The target is an ArnR1-like protein from Vulcanisaeta that contains a winged helix-turn-helix domain. The binding site combines the end of one helix and its following loop with nearby strands and the face of a second helix.

Target sequence: MYRKKPRTRVEIYADILLSLDKMGSCDKLSRLAMMVGVPYDRLIRYLNELKNLGLIRWEPYSGVYLTRKGLETLINAQSNRDNLVLILTEISQSVKTVT

The starting design is an 87-residue helical minibinder: MKKKTRRKLIENIRKALEVLEAGENPDLEEVAMHLGLGIKALSDDGLDDSNPDAREIKRLYKQAILYAENKPKARAYIKKALKIAQQ

The predicted pose of the binder on its target:
């Protein structure tokens, strides 16, 4: 028996988006960190990155929830994790501008 | 469905509809926010995809967001979800 390879950044993004799809929104980030299986401090970093990609919003009273772009991404991936990883890889690369 | 959950669900579906109808360029992210809060009310009540009404409301919510730029279609999806919530 051998250990699984650690998740890539994009795989963690996918797991966060899928969790939020189930919950509708999340006002308790420690619960989200537990569901996704990441330390709280790393979750905060991933959430800020997803916010910068326009895939989530993070509001003091409404919590964390999917934007329209985030929901469309999940729908286009058919809520399939592997498809979502492929689409998120493309989104992540397309935002970065090379000078 | 608990009475409290039904009230929260209906409130958020109605608010989403109000935002969608607010003018030529509605705040589609606010529409999505209110529909997401409605789904959270269902989830907090333990109503998941095994519940046929919750499943259909979630499906209609996703369709409304997918077709948000087609107001008549998005309106129809949101109104169908409201009808289910009110039954």
């Amino acid at each position: 028996m051998y250990r699984k390879k650690p998740r890539t950044r994009v795989e963690i993004y996918a797991d966060i988006l899928l969790s939020l799809d189930k919950m509708g929104s999340c006002d308790k980030l420690s619960r989200l960190a537990m569901m996704v299986g990441v330390p709280y401090d790393r979750l905060i970093r991933y959430l800020n990155e997803l916010k910068n990609l326009g895939l989530i919003r993070w509001e003091p009273y409404s919590g964390v929830y999917l934007t329209r772009k985030g929901l469309e991404t999940l729908i286009n991936a058919q809520s399939n994790r592997d498809n979502l990883v492929l689409i998120l890889t493309e989104i992540s690369q397309s935002v970065k501008t090379v000078t | 469905m608990k009475k409290k959950t039904r009230r929260k669900l209906i409130e958020n579906i109605r608010k989403a509809l109000e935002v969608l109808e607010a003018g030529e360029n509605p705040d589609l992210e606010e529409v999505a926010m209110h529909l997401g809060l409605g789904i959270k009310a269902l989830s907090d009540d333990g109503l998941d995809d095994s519940n046929p009404d919750a499943r259909e409301i979630k499906r209609l919510y996703k369709q409304a967001i997918l077709y948000a730029e087609n107001k008549p279609k998005a309106r129809a999806y949101i109104k169908k979800a409201l009808k289910i919530a009110q039954q």

It meets the target mainly through its second and third helices. Each trial makes replacements in the parent, the best design so far. All structures and outcomes here come from computation, and none from measurement.

## Trial 1: L28→F/I39→L

In the binder's second helix, L28 rests against target R68 and I39 against target G24. In terms of predicted binding, L28→F/I39→L is a large step backward from the parent. F28 finds no stable contact, L39 only grazes the target, and binder E29 loses its hold on R68. The new shapes probably fit poorly, though either could be responsible.

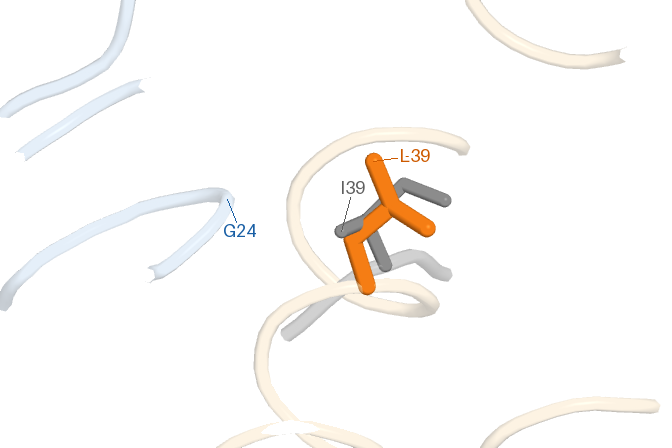
I39→L beside target G24, with the old side chain gray, the new one orange and target residues blue. In every panel, a dashed line is a polar contact in that particular model; the text goes by what most predictions agree on, which may be fewer bonds.

## Trial 2: S43→A

Binder S43, also in the second helix, lies against target M23. Judged against the parent, the S43→A variant's predicted hold is firmer. Alanine keeps that contact, and binder K58 now reaches target D21. A methyl group likely suits the nonpolar methionine better than a hydroxyl does, and alanine also favors helices. This variant becomes the parent.

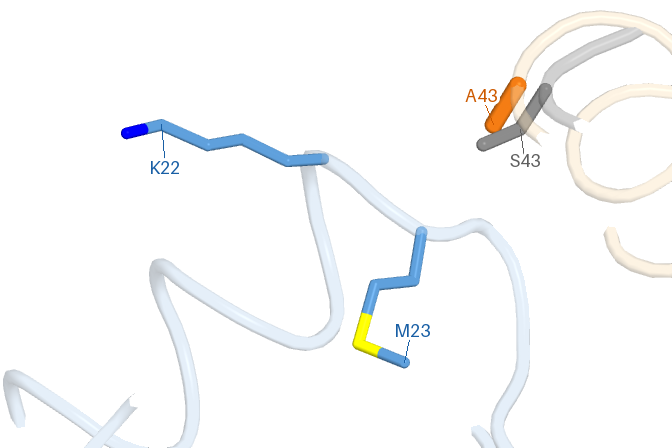
S43→A with target K22 and M23.

## Trial 3: A32→Y

Binder A32 only brushes target R68. The A32→Y variant is predicted to bind far less strongly than the parent. Tyrosine does press against R68, but binder L28 and E29 lose their contacts with it, including a hydrogen bond to its backbone. The ring seems to make room for itself at its neighbors' expense.

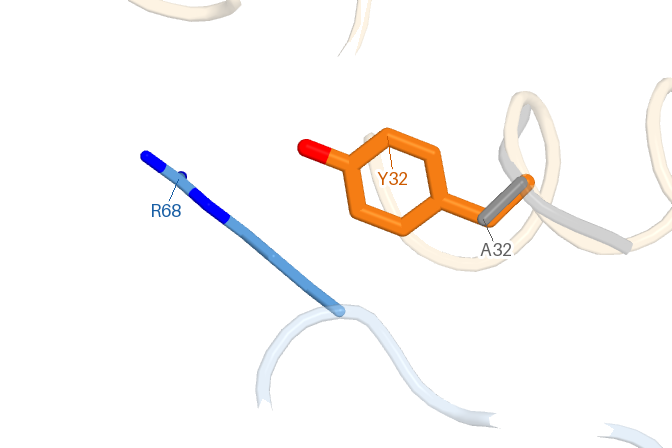
A32→Y with target R68.

## Trial 4: K58→R/A68→R

Binder K58, in the third helix, hydrogen-bonds to the backbone of target D21, while binder A68, in a loop, grazes target R68. In the K58→R/A68→R variant, the modelled interaction is greatly weakened. R58 bonds to the backbone of target K22 instead. The binder's new R68 forms a salt bridge with target E72 but also sits against target R68, so repulsion between like charges is a plausible cause.

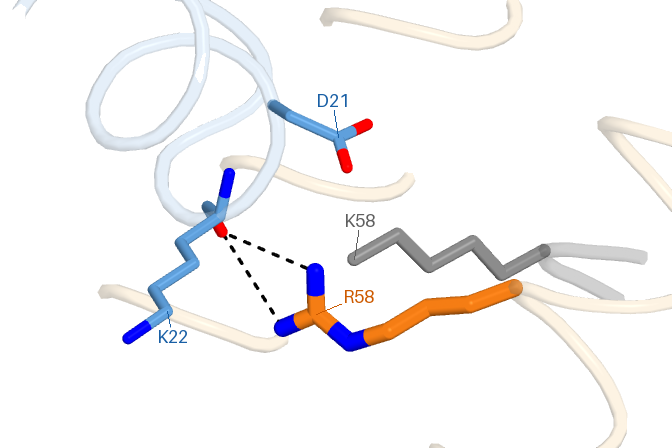
K58→R with target D21 and K22.

## Trial 5: G36→H/K58→R

Binder G36, in the second helix, barely reaches target G24 and S25, and binder K58 still bonds to target D21. After G36→H/K58→R, the binder shows a predicted gain in affinity over the parent. H36 nestles against target Y65 and L66 and hydrogen-bonds to the backbones of target G24 and L66. R58 bonds to the backbones of target D21 and K22.

The binder's own L66 gains contact with target L71 and E72, while binder L28 and E29 give up contacts around target R68. Filling the space beside glycine probably helps, but this trial cannot divide the credit. Both replacements are carried forward.

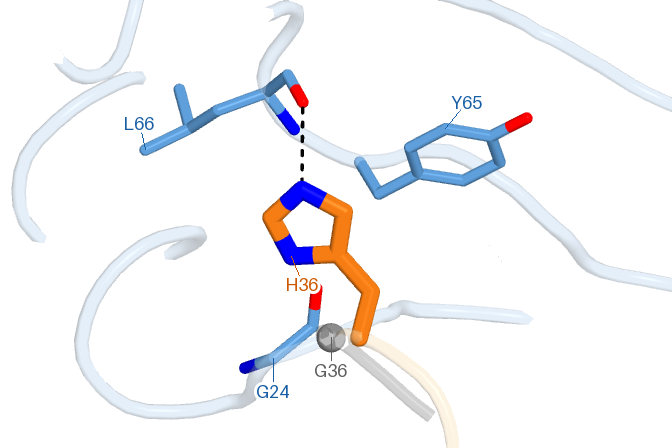
G36→H with target G24, Y65 and L66.

## Trial 6: Y61→L

Binder Y61, in the third helix, initially touched target L71 but has no lasting contact in the current parent. For predicted binding, Y61→L is beneficial. Leucine makes no lasting contact either, yet binder R58 gains a salt bridge with target D21, while binder I65 leaves target R68. The benefit may be indirect, with the smaller side chain letting its neighbors settle. L61 joins the parent.

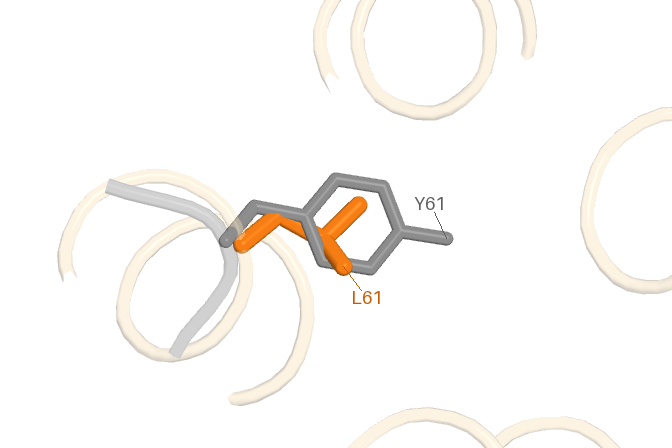
Y61→L, with no target residue near enough to draw.

## Trial 7: K40→T/R58→I

Binder K40 lies against target S25, and binder R58 holds target D21 by a salt bridge and a backbone hydrogen bond. In terms of computed binding, K40→T/R58→I is a step backward. T40 bonds to the backbones of target M23 and S25, but I58 makes no consistent contact. Losing the charged link to D21 likely outweighs the new bonds.

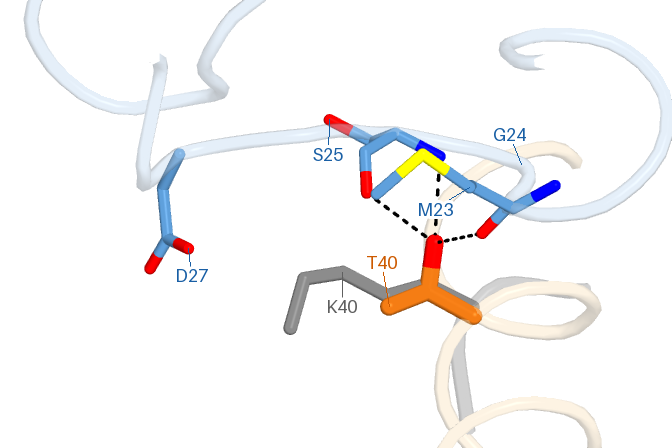
K40→T with target M23, G24, S25 and D27.

## Trial 8: A43→I

Binder A43 sits against target M23. Judged against the parent, the A43→I variant's modelled hold is looser. Isoleucine touches the same methionine, so the contacts alone do not explain the loss. Together with the serine result, it suggests that this position prefers a side chain that is both small and nonpolar.

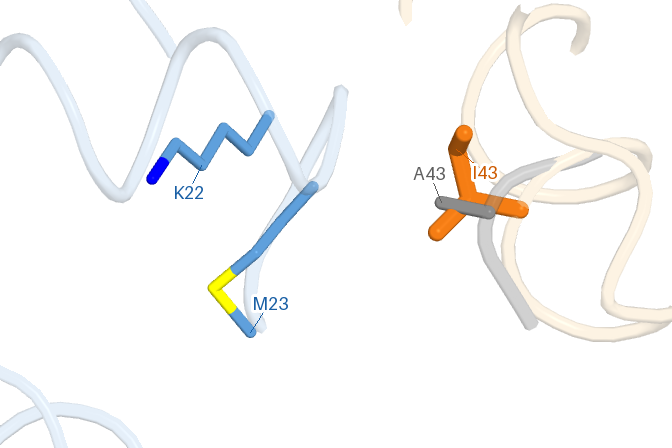
A43→I with target K22 and M23.

## Trial 9: I39→F/L66→E

Binder I39 touches target G24. Binder L66 lies across target L71, E72 and I75, and its backbone bonds to target R68. The I39→F/L66→E variant is expected to bind far less strongly than the parent. F39 turns to target I75, E66 lands near the like-charged target E72, and binder R58 lets go of target D21. Trading nonpolar packing for repulsion is a likely cause, though phenylalanine may contribute.

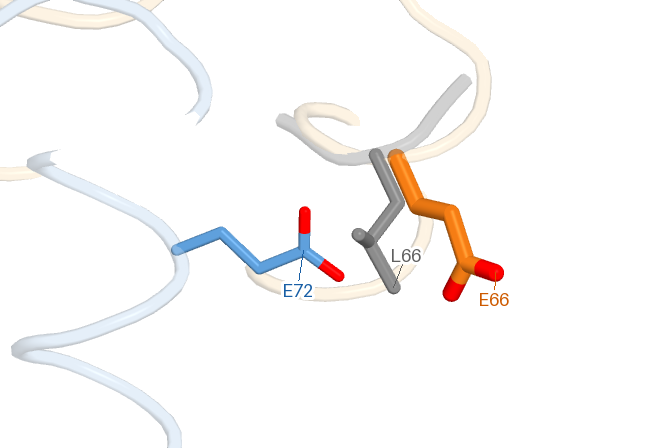
L66→E near target E72, with the old binder laid onto the new pose.

## Trial 10: E29→L/L66→W

Binder E29 now forms a salt bridge with target R57, and binder L66 covers target L71, E72 and I75. In the E29→L/L66→W variant, the predicted interaction is greatly weakened. The complex has no reliable modelled arrangement, so new contacts cannot be assigned. Leucine cannot make the salt bridge, and tryptophan may be too bulky, but their effects are not separated.

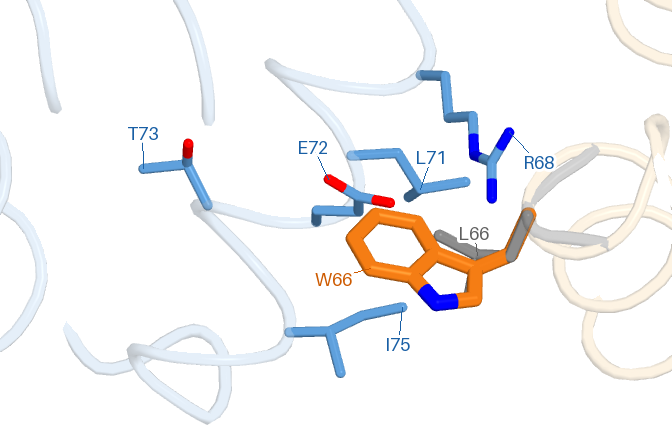
L66→W with target R68, L71, E72, T73 and I75, the variant laid onto the earlier design's pose.

## Trial 11: K40→Q/R58→K

Binder K40 touches target S25, and binder R58 pairs with target D21. After K40→Q/R58→K, the binder shows a predicted loss in affinity relative to the parent. Q40 stays on S25 and adds a hydrogen bond to its backbone, whereas K58 has no stable partner. Again, the missing link to D21 is the likelier explanation.

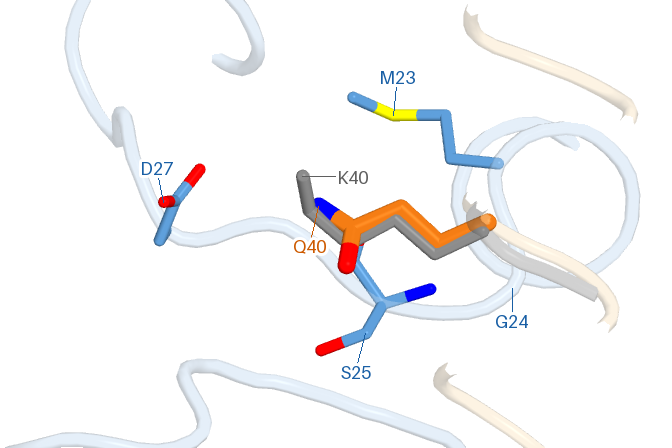
K40→Q with target M23, G24, S25 and D27.

## Trial 12: H36→F

Binder H36 touches target Y65 and L66 and makes two hydrogen bonds to the target backbone. For predicted binding, H36→F is neutral, and the parent keeps histidine. Phenylalanine gives up the bonds but fits against target G24, Y65 and L66. A ring that fills this space appears to matter more than those particular bonds.

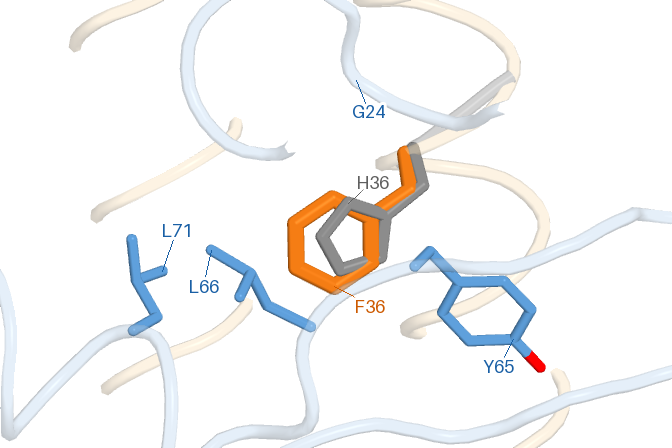
H36→F with target G24, Y65, L66 and L71.

## Trial 13: R58→K

Binder R58, with its two links to target D21, is now replaced alone. In terms of predicted binding, R58→K is a step backward. Lysine makes no lasting contact, and the binder shifts: its L28 and E29 return to target R68, its E29 leaves target R57, and its M33 leaves target S62 and Y65. Positive charge alone seems insufficient in this parent, where arginine's longer reach and broader hydrogen-bonding tip probably steady the pose.

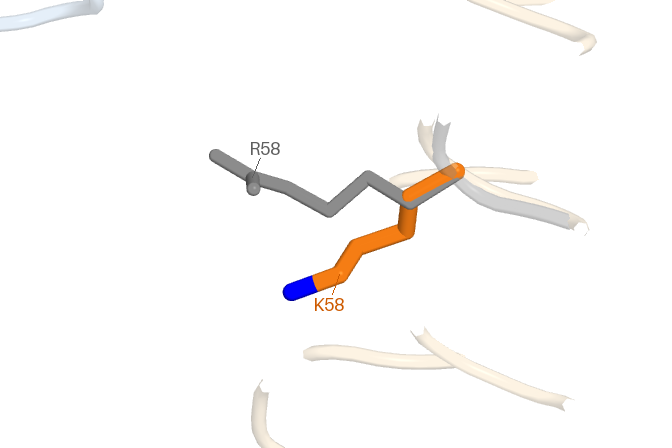
R58→K with the old binder laid onto the new pose and no target residue near enough to draw.

## Trial 14: N70→D/K79→Q

Neither binder N70, in a loop, nor binder K79, in the fourth helix, touches the target consistently. Judged against the parent, the N70→D/K79→Q variant's predicted hold is neither firmer nor looser. The new residues also stay out of contact, which likely explains why the added negative charge matters little. The parent is unchanged.

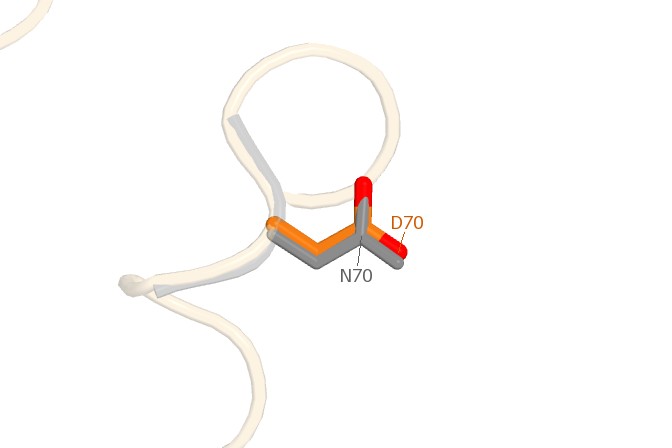
N70→D, with no target residue near enough to draw.

## Trial 15: E69→M

Binder E69, in a loop, forms a salt bridge with target R68. The E69→M variant is predicted to bind about as strongly as the parent, which is retained. Methionine only skims R68, so the bridge seems dispensable, perhaps because water competes well for such charges.

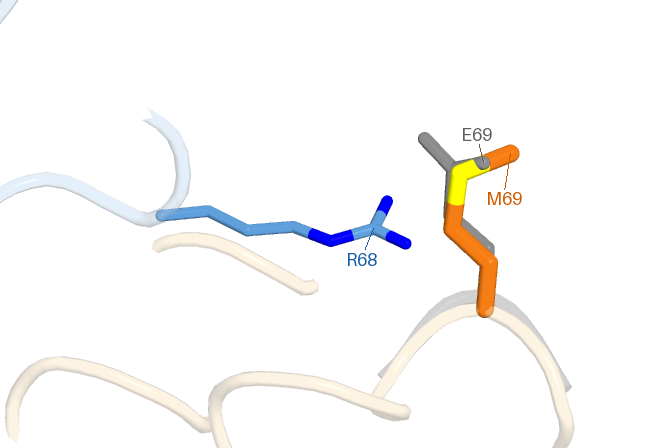
E69→M with target R68.

## Trial 16: R75→K

Binder R75, in the fourth helix, has no regular target contact. In the R75→K variant, the modelled interaction is preserved, and the parent stays. Lysine has no contact either, and keeping the same charge away from the interface presumably disturbs little.

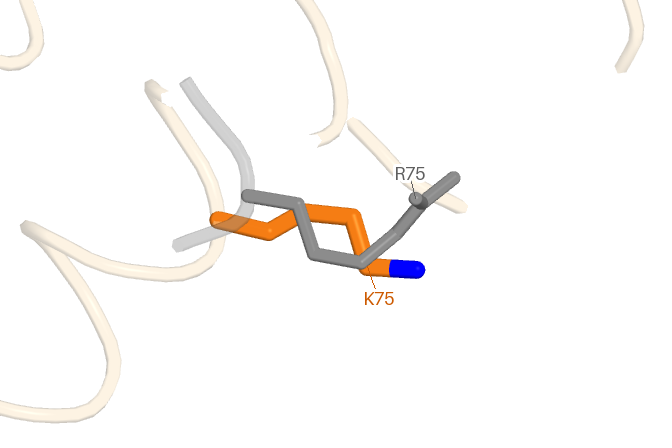
R75→K, with no target residue near enough to draw.

## Trial 17: K40→P

Binder K40 rests on target S25 from within the second helix. After K40→P, the binder shows a large predicted loss in affinity. Proline still touches S25, but binder A43 loses target M23 and binder R58 loses its salt bridge to target D21. Lacking a backbone hydrogen to donate, proline probably distorts the helix and misaligns these contacts.

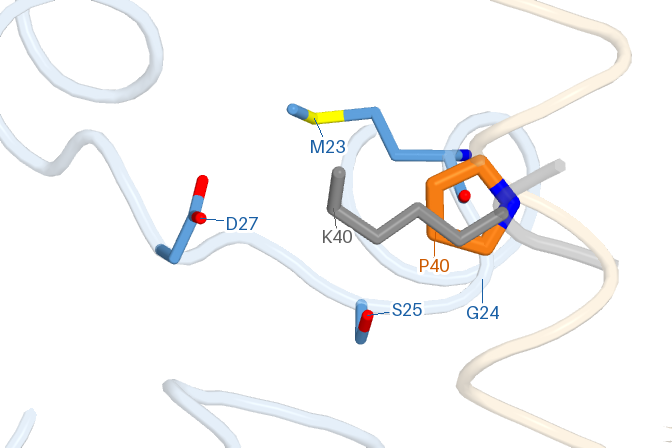
K40→P with target M23, G24, S25 and D27.

## Trial 18: K40→H/E69→D

Binder K40 touches target S25, and binder E69 pairs with target R68. For predicted binding, K40→H/E69→D is strongly detrimental. H40 moves onto target M23 and G24 and bonds to the backbone of target K22, while D69 hardly reaches R68. The binder shifts, breaking its links from E29 to target R57, M33 to target S62 and H36 to target G24. Since methionine was tolerated at binder position 69, histidine is the stronger suspect, though it is not tested alone.

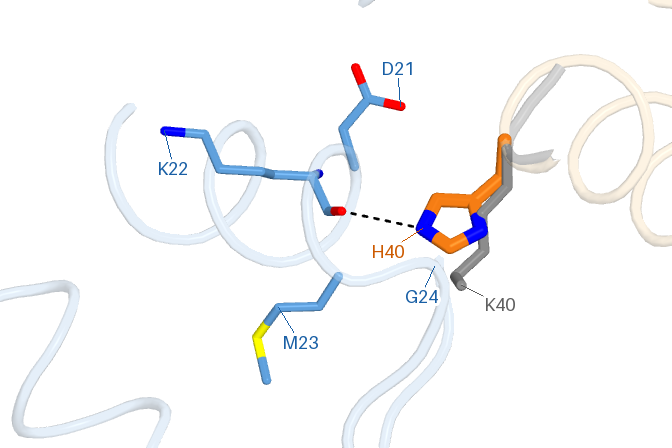
K40→H with target D21, K22, M23 and G24, the old binder laid onto the new pose.

## What the target wants

The best design comes from trial 6 and carries G36→H/S43→A/K58→R/Y61→L. Its interface is modelled with confidence, and it is predicted to bind far better than the starting design.

Final sequence: MKKKTRRKLIENIRKALEVLEAGENPDLEEVAMHLHLGIKALADDGLDDSNPDAREIRRLLKQAILYAENKPKARAYIKKALKIAQQ

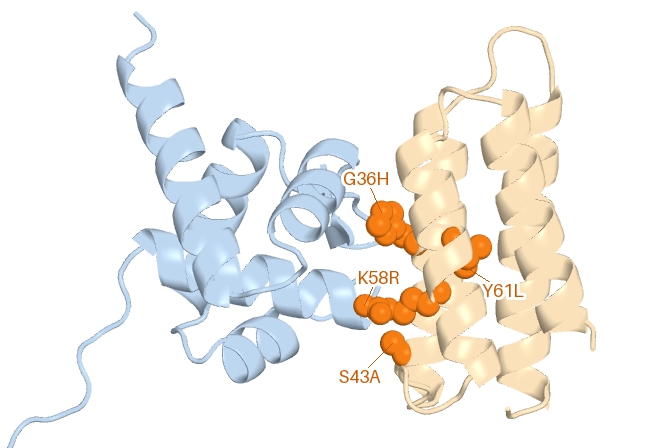
The final complex, with the target pale blue, the binder pale orange and side chains that differ from the start as orange spheres.

On the binder's second helix, the predictions favor a ring at position 36 against target Y65 and L66, and a small nonpolar residue at 43 against target M23. On the third, they favor arginine at 58 to pair with target D21, and leucine over tyrosine at 61.

The favored model also places binder E29 at target R57, M33 at target S62 and Y65, I39 and K40 along the target's G24–S25 loop, K62 at target D21, and I65 and L66 against the helix bearing target L71. These are worth keeping, although most are not tested individually. Binder positions 69, 70, 75 and 79 appear more forgiving.

The predictions disfavor tyrosine at binder position 32, isoleucine at 43, lysine at 58 and proline at 40. Paired replacements also suggest avoiding positive charge beside target R68, and negative charge or extra bulk at binder position 66.